# Tuning a nanobody against a Paracoccus aldolase

A lysine, long and positively charged, projects from a helix one turn beyond a histidine and a phenylalanine. It belongs to our target, 2,4-dihydroxyhept-2-ene-1,7-dioic acid aldolase from Paracoccus, of which the sequence here may be one domain. The binder is a 113-residue nanobody. All complexes are computer models, and every binding outcome is predicted from them rather than measured.

Target sequence: MARPFAGGSGMRLSAHLPTTRPVPIMTTAARHFAHKVAVEQDEGSARIAFPGGTGVMTADAAGLALMIEAESAEAAERVRQVFEGHLLRFAHRESPKPLVWTEIQPAPPL

Starting nanobody: QVQLQESGGGLVQPGGSLRLSCAASGTIFSLNFMGWYRQAPGKERELVASIEFDDSTEYAESVEGRFTISRDNVKNTLYLQMNSLKPEDTAMYYCRDFGTDSWGQGTQVTVSS

Predicted structure:
Amino acid sequence: MARPFAGGSGMRLSAHLPTTRPVPIMTTAARHFAHKVAVEQDEGSARIAFPGGTGVMTADAAGLALMIEAESAEAAERVRQVFEGHLLRFAHRESPKPLVWTEIQPAPPL
Amino acid sequence: QVQLQESGGGLVQPGGSLRLSCAASGTIFSLNFMGWYRQAPGKERELVASIEFDDSTEYAESVEGRFTISRDNVKNTLYLQMNSLKPEDTAMYYCRDFGTDSWGQGTQVTVSS
Repeated sequence: MARPFAGGSGMRLSAHLPTTRPVPIMTTAARHFAHKVAVEQDEGSARIAFPGGTGVMTADAAGLALMIEAESAEAAERVRQVFEGHLLRFAHRESPKPLVWTEIQPAPPL
Repeated sequence: QVQLQESGGGLVQPGGSLRLSCAASGTIFSLNFMGWYRQAPGKERELVASIEFDDSTEYAESVEGRFTISRDNVKNTLYLQMNSLKPEDTAMYYCRDFGTDSWGQGTQVTVSS
């Protein structure tokens, strides 16, 4: 099965949401989006199939590691707005700052 | 960057209606996740209504059934239809784009007899 982002002008972004409550916030976000789009969740991560891209959350000791993989820069920005907007709202009790997103390149094939 | 400008506020009697507009402009994907907030004198700013990319909506309990959020993606405008207005709805109303954390300057709604 071909992946939708292979060979295109896709974009991959990463960020980190500092929080003392990574699993509750991740679970809240996953439940919210599951009413709207396909969501896969396991014990420490969740993957959300947004239109035009994928948002991934992974719980770690300092909060949530975030990744966006999208079919274009424009799609990545749309996913970022929805994904970050909801995460910051769900984490509002901790007064989170706007996230810093960094473009990452795929690791070369081994 | 998104620029937001509200309009449509004013003075209205209890039981009346107003429709607020928020014109959005800029070079980014506005209107994906938007909301209306309000702040009455001496009170905290509160979320009144929000709308998401799939057009699903959420409302504060105090306004549910009376207020309706909507948008027009052709005009890049967010709306708040406010019906059955009460004196408790008196506040400055602000439009917010959650994705860019942008706010408008606000429009005053005053409900008094």

Residues are numbered sequentially along each chain, not by an antibody scheme. Mutations are always in the nanobody, and each round is compared with the current lead, the best design so far.

## Round 1: Glu52Trp

The starting nanobody has no reliable modeled position on the target, so Glu52 in CDR2 has no known partners. Replacing this acid with a large aromatic ring reduces predicted binding. The variant also fails to settle, leaving no contacts to explain the loss.

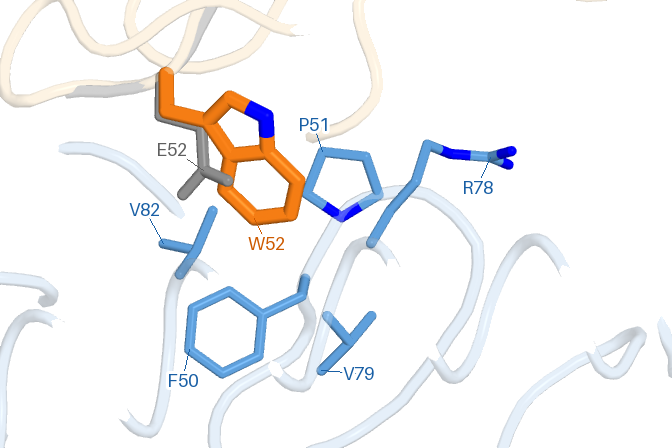
Glu52Trp near target Phe50, Pro51, Arg78 and Val82, with the old binder overlaid on the new pose (old side chain gray, new orange, target residues blue). Only one of the repeated predictions is pictured each time, with dashes for its possible hydrogen bonds; the text follows the consensus of the predictions, so the two can differ.

## Round 2: Glu58Gln

Glu58, also in CDR2 and without known partners, keeps its shape but loses its charge. The mutation is predicted to impair binding. Neither model is dependable enough to show why, and the starting design remains the current lead.

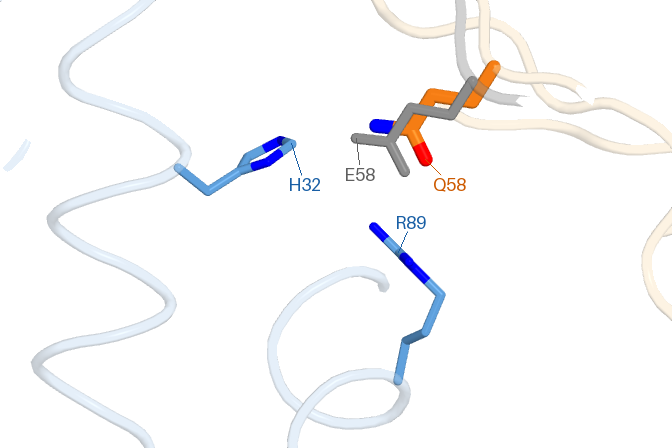
Glu58Gln with target His32 and Arg89.

## Round 3: Asn32Leu

In CDR1, polar Asn32, whose contacts are likewise undefined, becomes a hydrophobic leucine. The result is a large predicted gain, and this variant becomes the current lead.

The nanobody now adopts a well-defined pose, with Leu32 against target Arg78 and Val82. Leucine probably suits the nonpolar surface formed by the valine and the arginine's hydrocarbon stem better than an amide does.

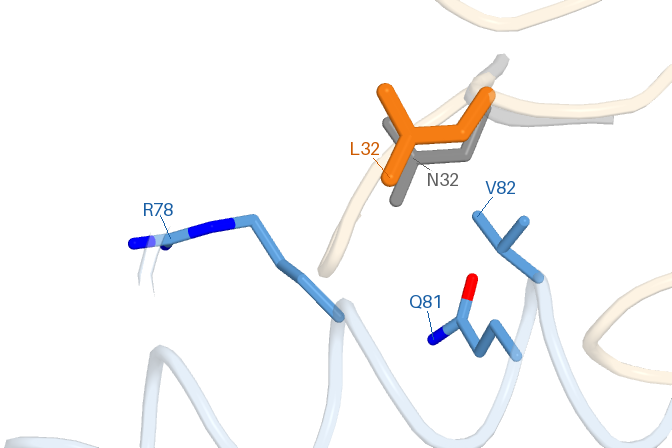
Asn32Leu beside target Arg78, Gln81 and Val82.

## Round 4: Glu52Ile

In the current lead, Glu52 hydrogen-bonds to target His32 and His86, rests against the latter, and forms a salt bridge with Lys36. Isoleucine here is predicted to destabilize the complex severely. No reliable pose remains, plausibly because a hydrocarbon cannot satisfy any of those three polar partners.

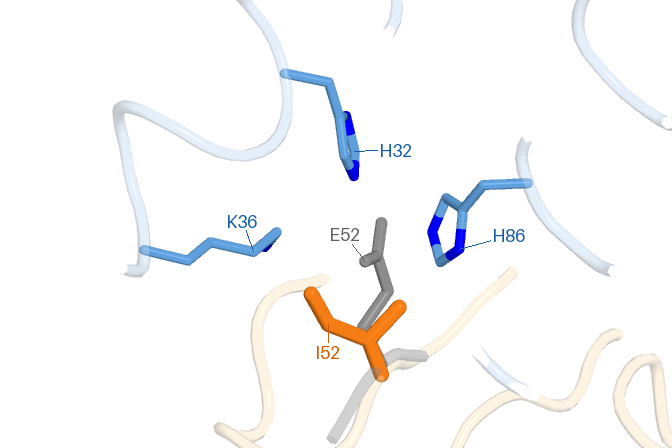
Glu52Ile overlaid on the earlier pose, with target His32, Lys36 and His86.

## Round 5: Leu32Tyr/Glu52Leu

This pair enlarges the residue touching target Arg78 and Val82 and removes the acid held by His32, Lys36 and His86. Predicted binding is sharply reduced, and the model no longer places the nanobody with confidence. Given round 4, losing the acid may be explanation enough, so tyrosine cannot be judged separately.

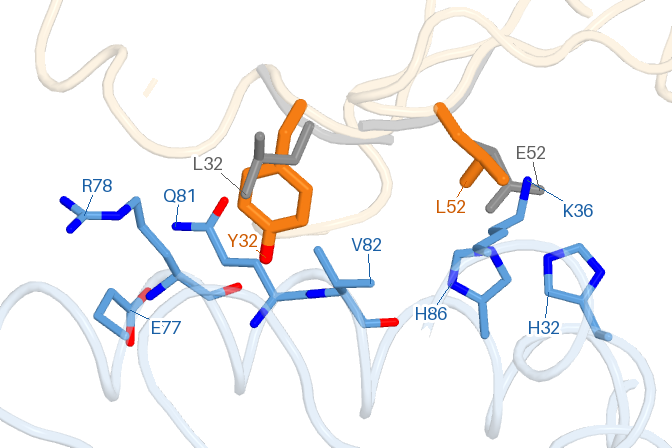
Leu32Tyr/Glu52Leu overlaid on the earlier pose, with target His32, Lys36, Arg78, Val82 and His86.

## Round 6: Thr100His

Thr100 in CDR3 only grazes target Gln81. With histidine in its place, predicted binding is improved, and the mutation joins the current lead.

His100 lies against Gln81, and the nanobody's neighboring Asp101 gains contact with target Pro98. The broader ring probably fills space that threonine leaves open.

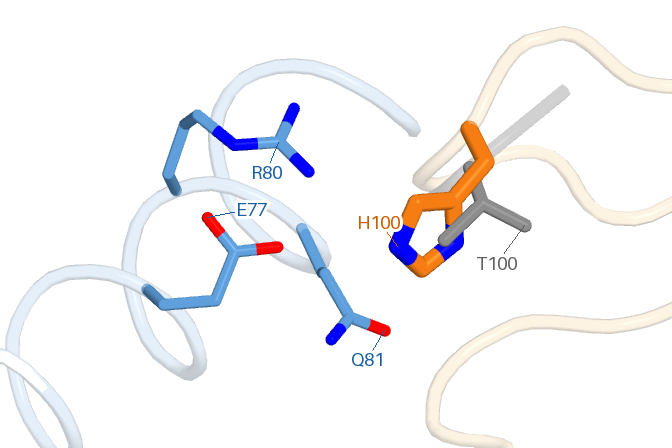
Thr100His near target Glu77, Arg80 and Gln81.

## Round 7: His100Lys

The ring resting on target Gln81 now gives way to a flexible, positively charged chain. Predicted binding is essentially unchanged, so His100 stays.

Lys100 keeps the packing and adds a hydrogen bond to Gln81, while Asp101 loses touch with target Pro98. These effects may cancel, and reaching Gln81 seems to matter more than having a ring.

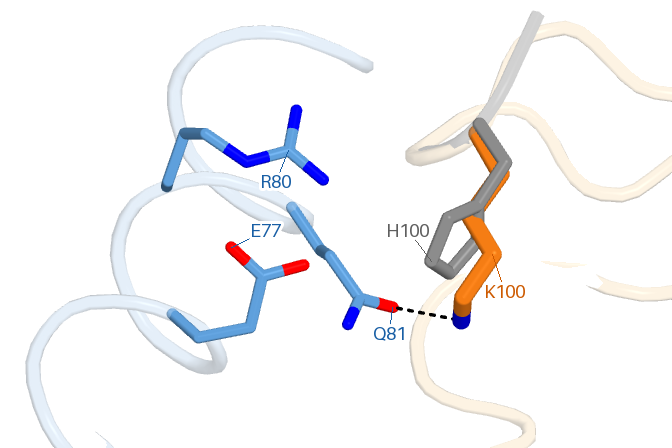
His100Lys near target Glu77, Arg80 and Gln81.

## Round 8: Ser56Leu

Ser56 in CDR2 hydrogen-bonds to target Lys36. Swapping it for leucine brings a large predicted loss. Leu56 merely brushes the lysine, and the likely cost is replacing a small hydrogen-bonding partner with nonpolar bulk beside a charge.

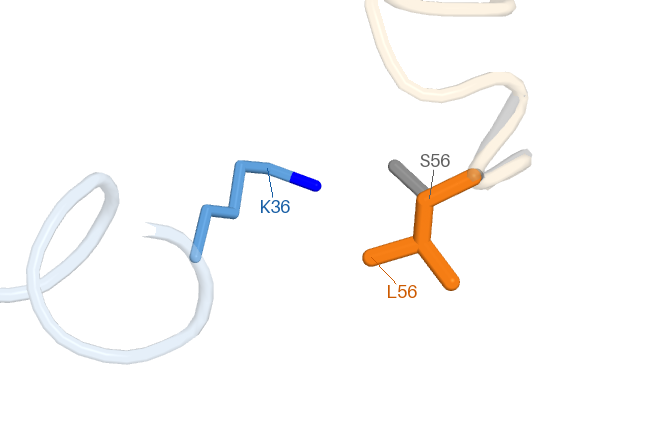
Ser56Leu beside target Lys36.

## Round 9: Phe53Leu

Phe53 in CDR2 nestles among target Phe33, Lys36, Pro51 and Val82. Leucine, smaller but still hydrophobic, is predicted to impair binding greatly. The pose becomes uncertain, suggesting that this hollow needs the reach and flat face of a ring as well as nonpolar character.

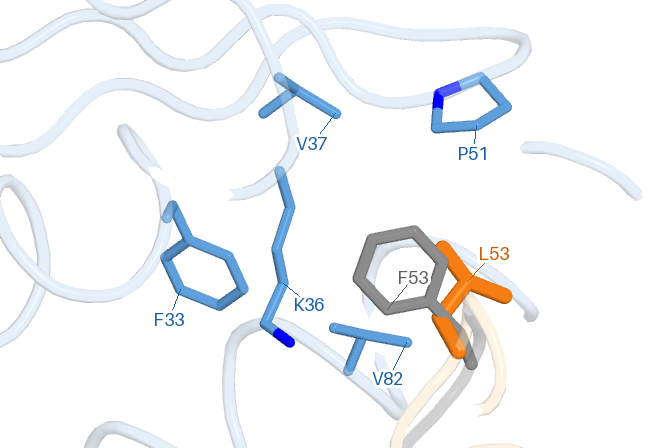
Phe53Leu among target Phe33, Lys36, Val37, Pro51 and Val82.

## Round 10: Phe33Asp/Gly99Asn

The nanobody's own Phe33, in CDR1, covers target Gly85, His86 and Arg89, while Gly99 in CDR3 makes a backbone hydrogen bond to Arg80. Changing both is predicted to destabilize the complex strongly.

No dependable pose emerges. Aspartate gives up the ring's broad surface and asparagine may crowd the backbone contact, but their shares of the loss cannot be separated.

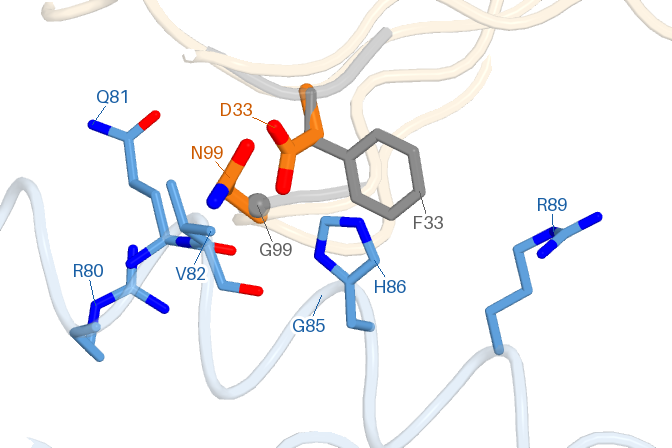
Phe33Asp/Gly99Asn overlaid on the earlier pose, with target Arg80, Gly85, His86 and Arg89.

## Round 11: Gly99Phe

Here Gly99, with its backbone bond to target Arg80, is changed alone. Predicted binding drops steeply, and the nanobody has no settled position. Having no side chain, glycine may allow a close approach or a loop shape that phenylalanine prevents.

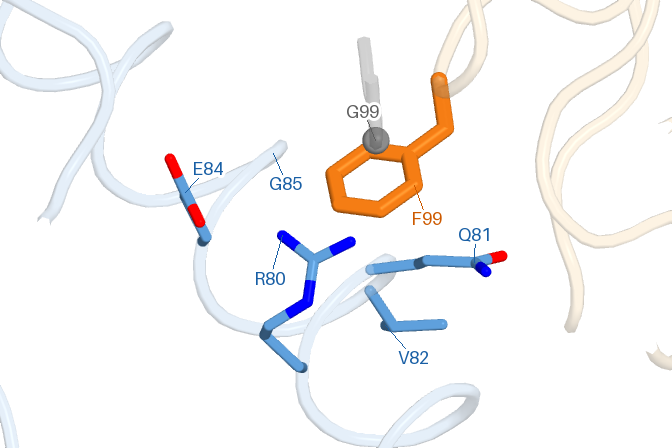
Gly99Phe near target Arg80, Gln81, Val82, Glu84 and Gly85.

## Round 12: Leu32Thr

Leu32, which in the current lead touches target Arg78, Gln81 and Val82, becomes a shorter, more polar threonine. This gives a predicted loss.

Thr32 still meets Arg78 and hydrogen-bonds to Gln81 through both backbone and side chain, but it no longer packs against Val82. Polar bonds apparently do not repay the missing hydrophobic contact, which fits leucine's advantage over asparagine.

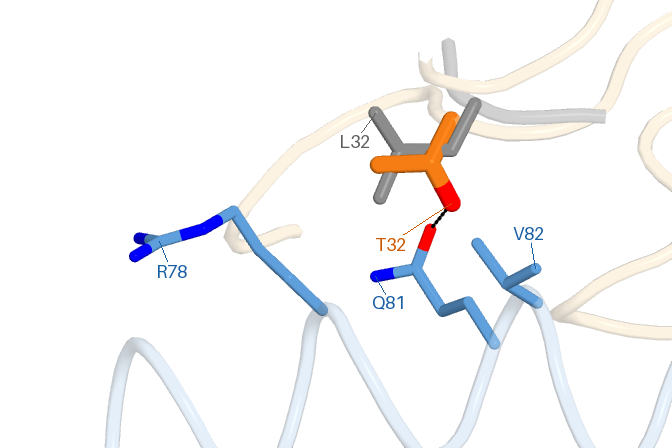
Leu32Thr beside target Arg78, Gln81 and Val82.

## Round 13: Glu52Asn/Asp54Trp

Both of these CDR2 acids form salt bridges with target Lys36; Asp54 also leans on it, and Glu52 bonds to His32 and His86. Replacing them together greatly reduces predicted binding.

The pose is again unreliable. Stripping the lysine of both countercharges is a plausible cause, though tryptophan's bulk could also contribute.

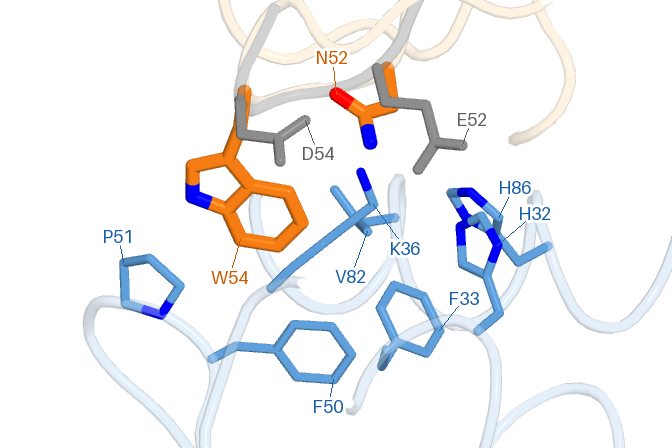
Glu52Asn/Asp54Trp overlaid on the earlier pose, with target His32, Phe33, Lys36 and His86.

## Round 14: Ser56Asn/Gly99Leu

Two small residues grow: Ser56, bonded to target Lys36, and Gly99, bonded to Arg80. The pair is predicted to impair binding severely and yields no trustworthy pose. Every variant with a side chain at position 99 has fared badly, so leucine may account for this, leaving the effect of Asn56 unresolved.

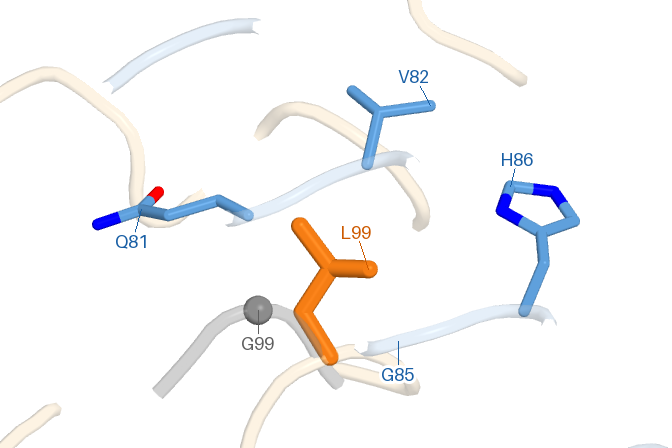
The Gly99Leu mutation of this pair, near target Gln81, Val82, Gly85 and His86.

## Round 15: Phe29Ser/Glu58Leu

Phe29 in CDR1 has no consistent target contact, whereas Glu58 forms a salt bridge with target Arg89. Together, these mutations are predicted to stabilize the complex, and both enter the current lead.

Ser29 lightly touches target Glu77 and Gln81, and Leu58 makes no lasting contact. That does little to explain the gain, and neither mutation can take the credit alone. The Arg89 salt bridge appears dispensable in this design, although removing the same charge from the starting nanobody gave a predicted loss.

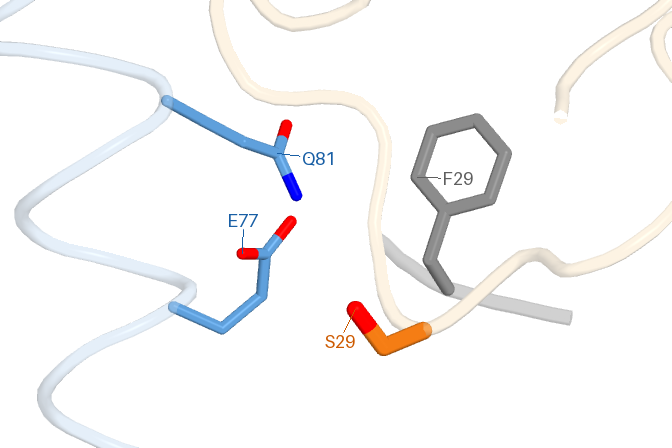
The Phe29Ser mutation of this pair, near target Glu77 and Gln81.

## Round 16: Ser56Lys/Phe98Arg

Positive charges replace Ser56, the partner of target Lys36, and Phe98, a CDR3 ring lying on target Gly85 and Arg89. A large predicted loss follows, with no clear pose. Each new charge would face a like charge on the target, so repulsion at either spot could compound the loss of the old contacts.

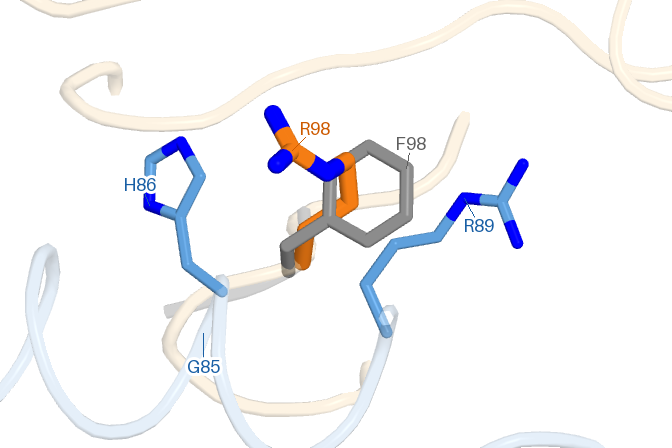
The Phe98Arg mutation of this pair overlaid on the earlier pose, with target Gly85, His86 and Arg89.

## Round 17: Ser30Asn/Phe33Ile

In CDR1, Ser30 makes a backbone hydrogen bond to target Gln81, and Phe33 spreads over Gly85, His86 and Arg89. Predicted binding is strongly reduced when both change, and the pose becomes uncertain. Isoleucine may cover the helix less well than a flat ring, but Asn30 could also be responsible.

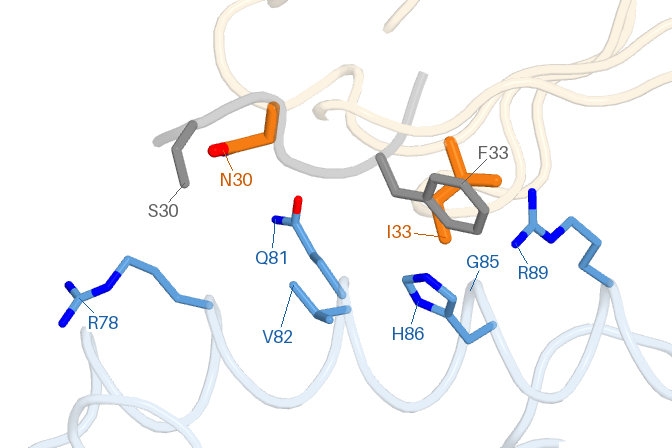
Ser30Asn/Phe33Ile near target Arg78, Gln81, Val82, Gly85, His86 and Arg89.

## What this target wants

The best design is the lead from round 15, carrying Phe29Ser/Asn32Leu/Glu58Leu/Thr100His. Its predicted binding is greatly improved over the start, and its interface is modeled with confidence.

Final nanobody: QVQLQESGGGLVQPGGSLRLSCAASGTISSLLFMGWYRQAPGKERELVASIEFDDSTLYAESVEGRFTISRDNVKNTLYLQMNSLKPEDTAMYYCRDFGHDSWGQGTQVTVSS

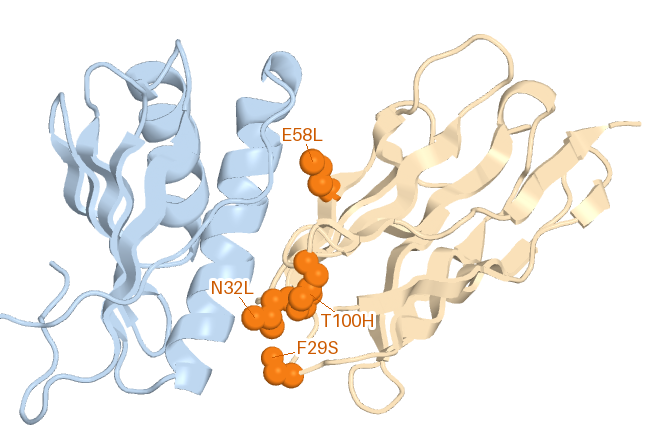
The final complex, with the target pale blue, the nanobody pale orange and side chains that differ from the start as orange spheres.

Around target Lys36, the predictions favor acidic and small polar partners in CDR2: Glu52, which also engages target His32 and His86, along with Asp54 and Ser56. Beside them, they favor aromatic Phe53 in the hollow lined by target Phe33, Pro51 and Val82.

Along the helix from target Arg78 to Arg89, they favor close packing. Nanobody position 32 does best with leucine reaching target Val82, and position 100 with histidine or lysine reaching Gln81. Gly99 and Ser30 supply backbone hydrogen bonds. The nanobody's Phe33 and Phe98 cover target Gly85 and Arg89 and look worth keeping, although Ser30, Phe33, Asp54 and Phe98 are only ever changed in pairs.

The predictions argue against hydrophobic replacements at 52 or 56, shrinking the ring at 53, short polar residues at 32 and added bulk at 99. More tentatively, they also disfavor positive charges facing target Lys36 or Arg89.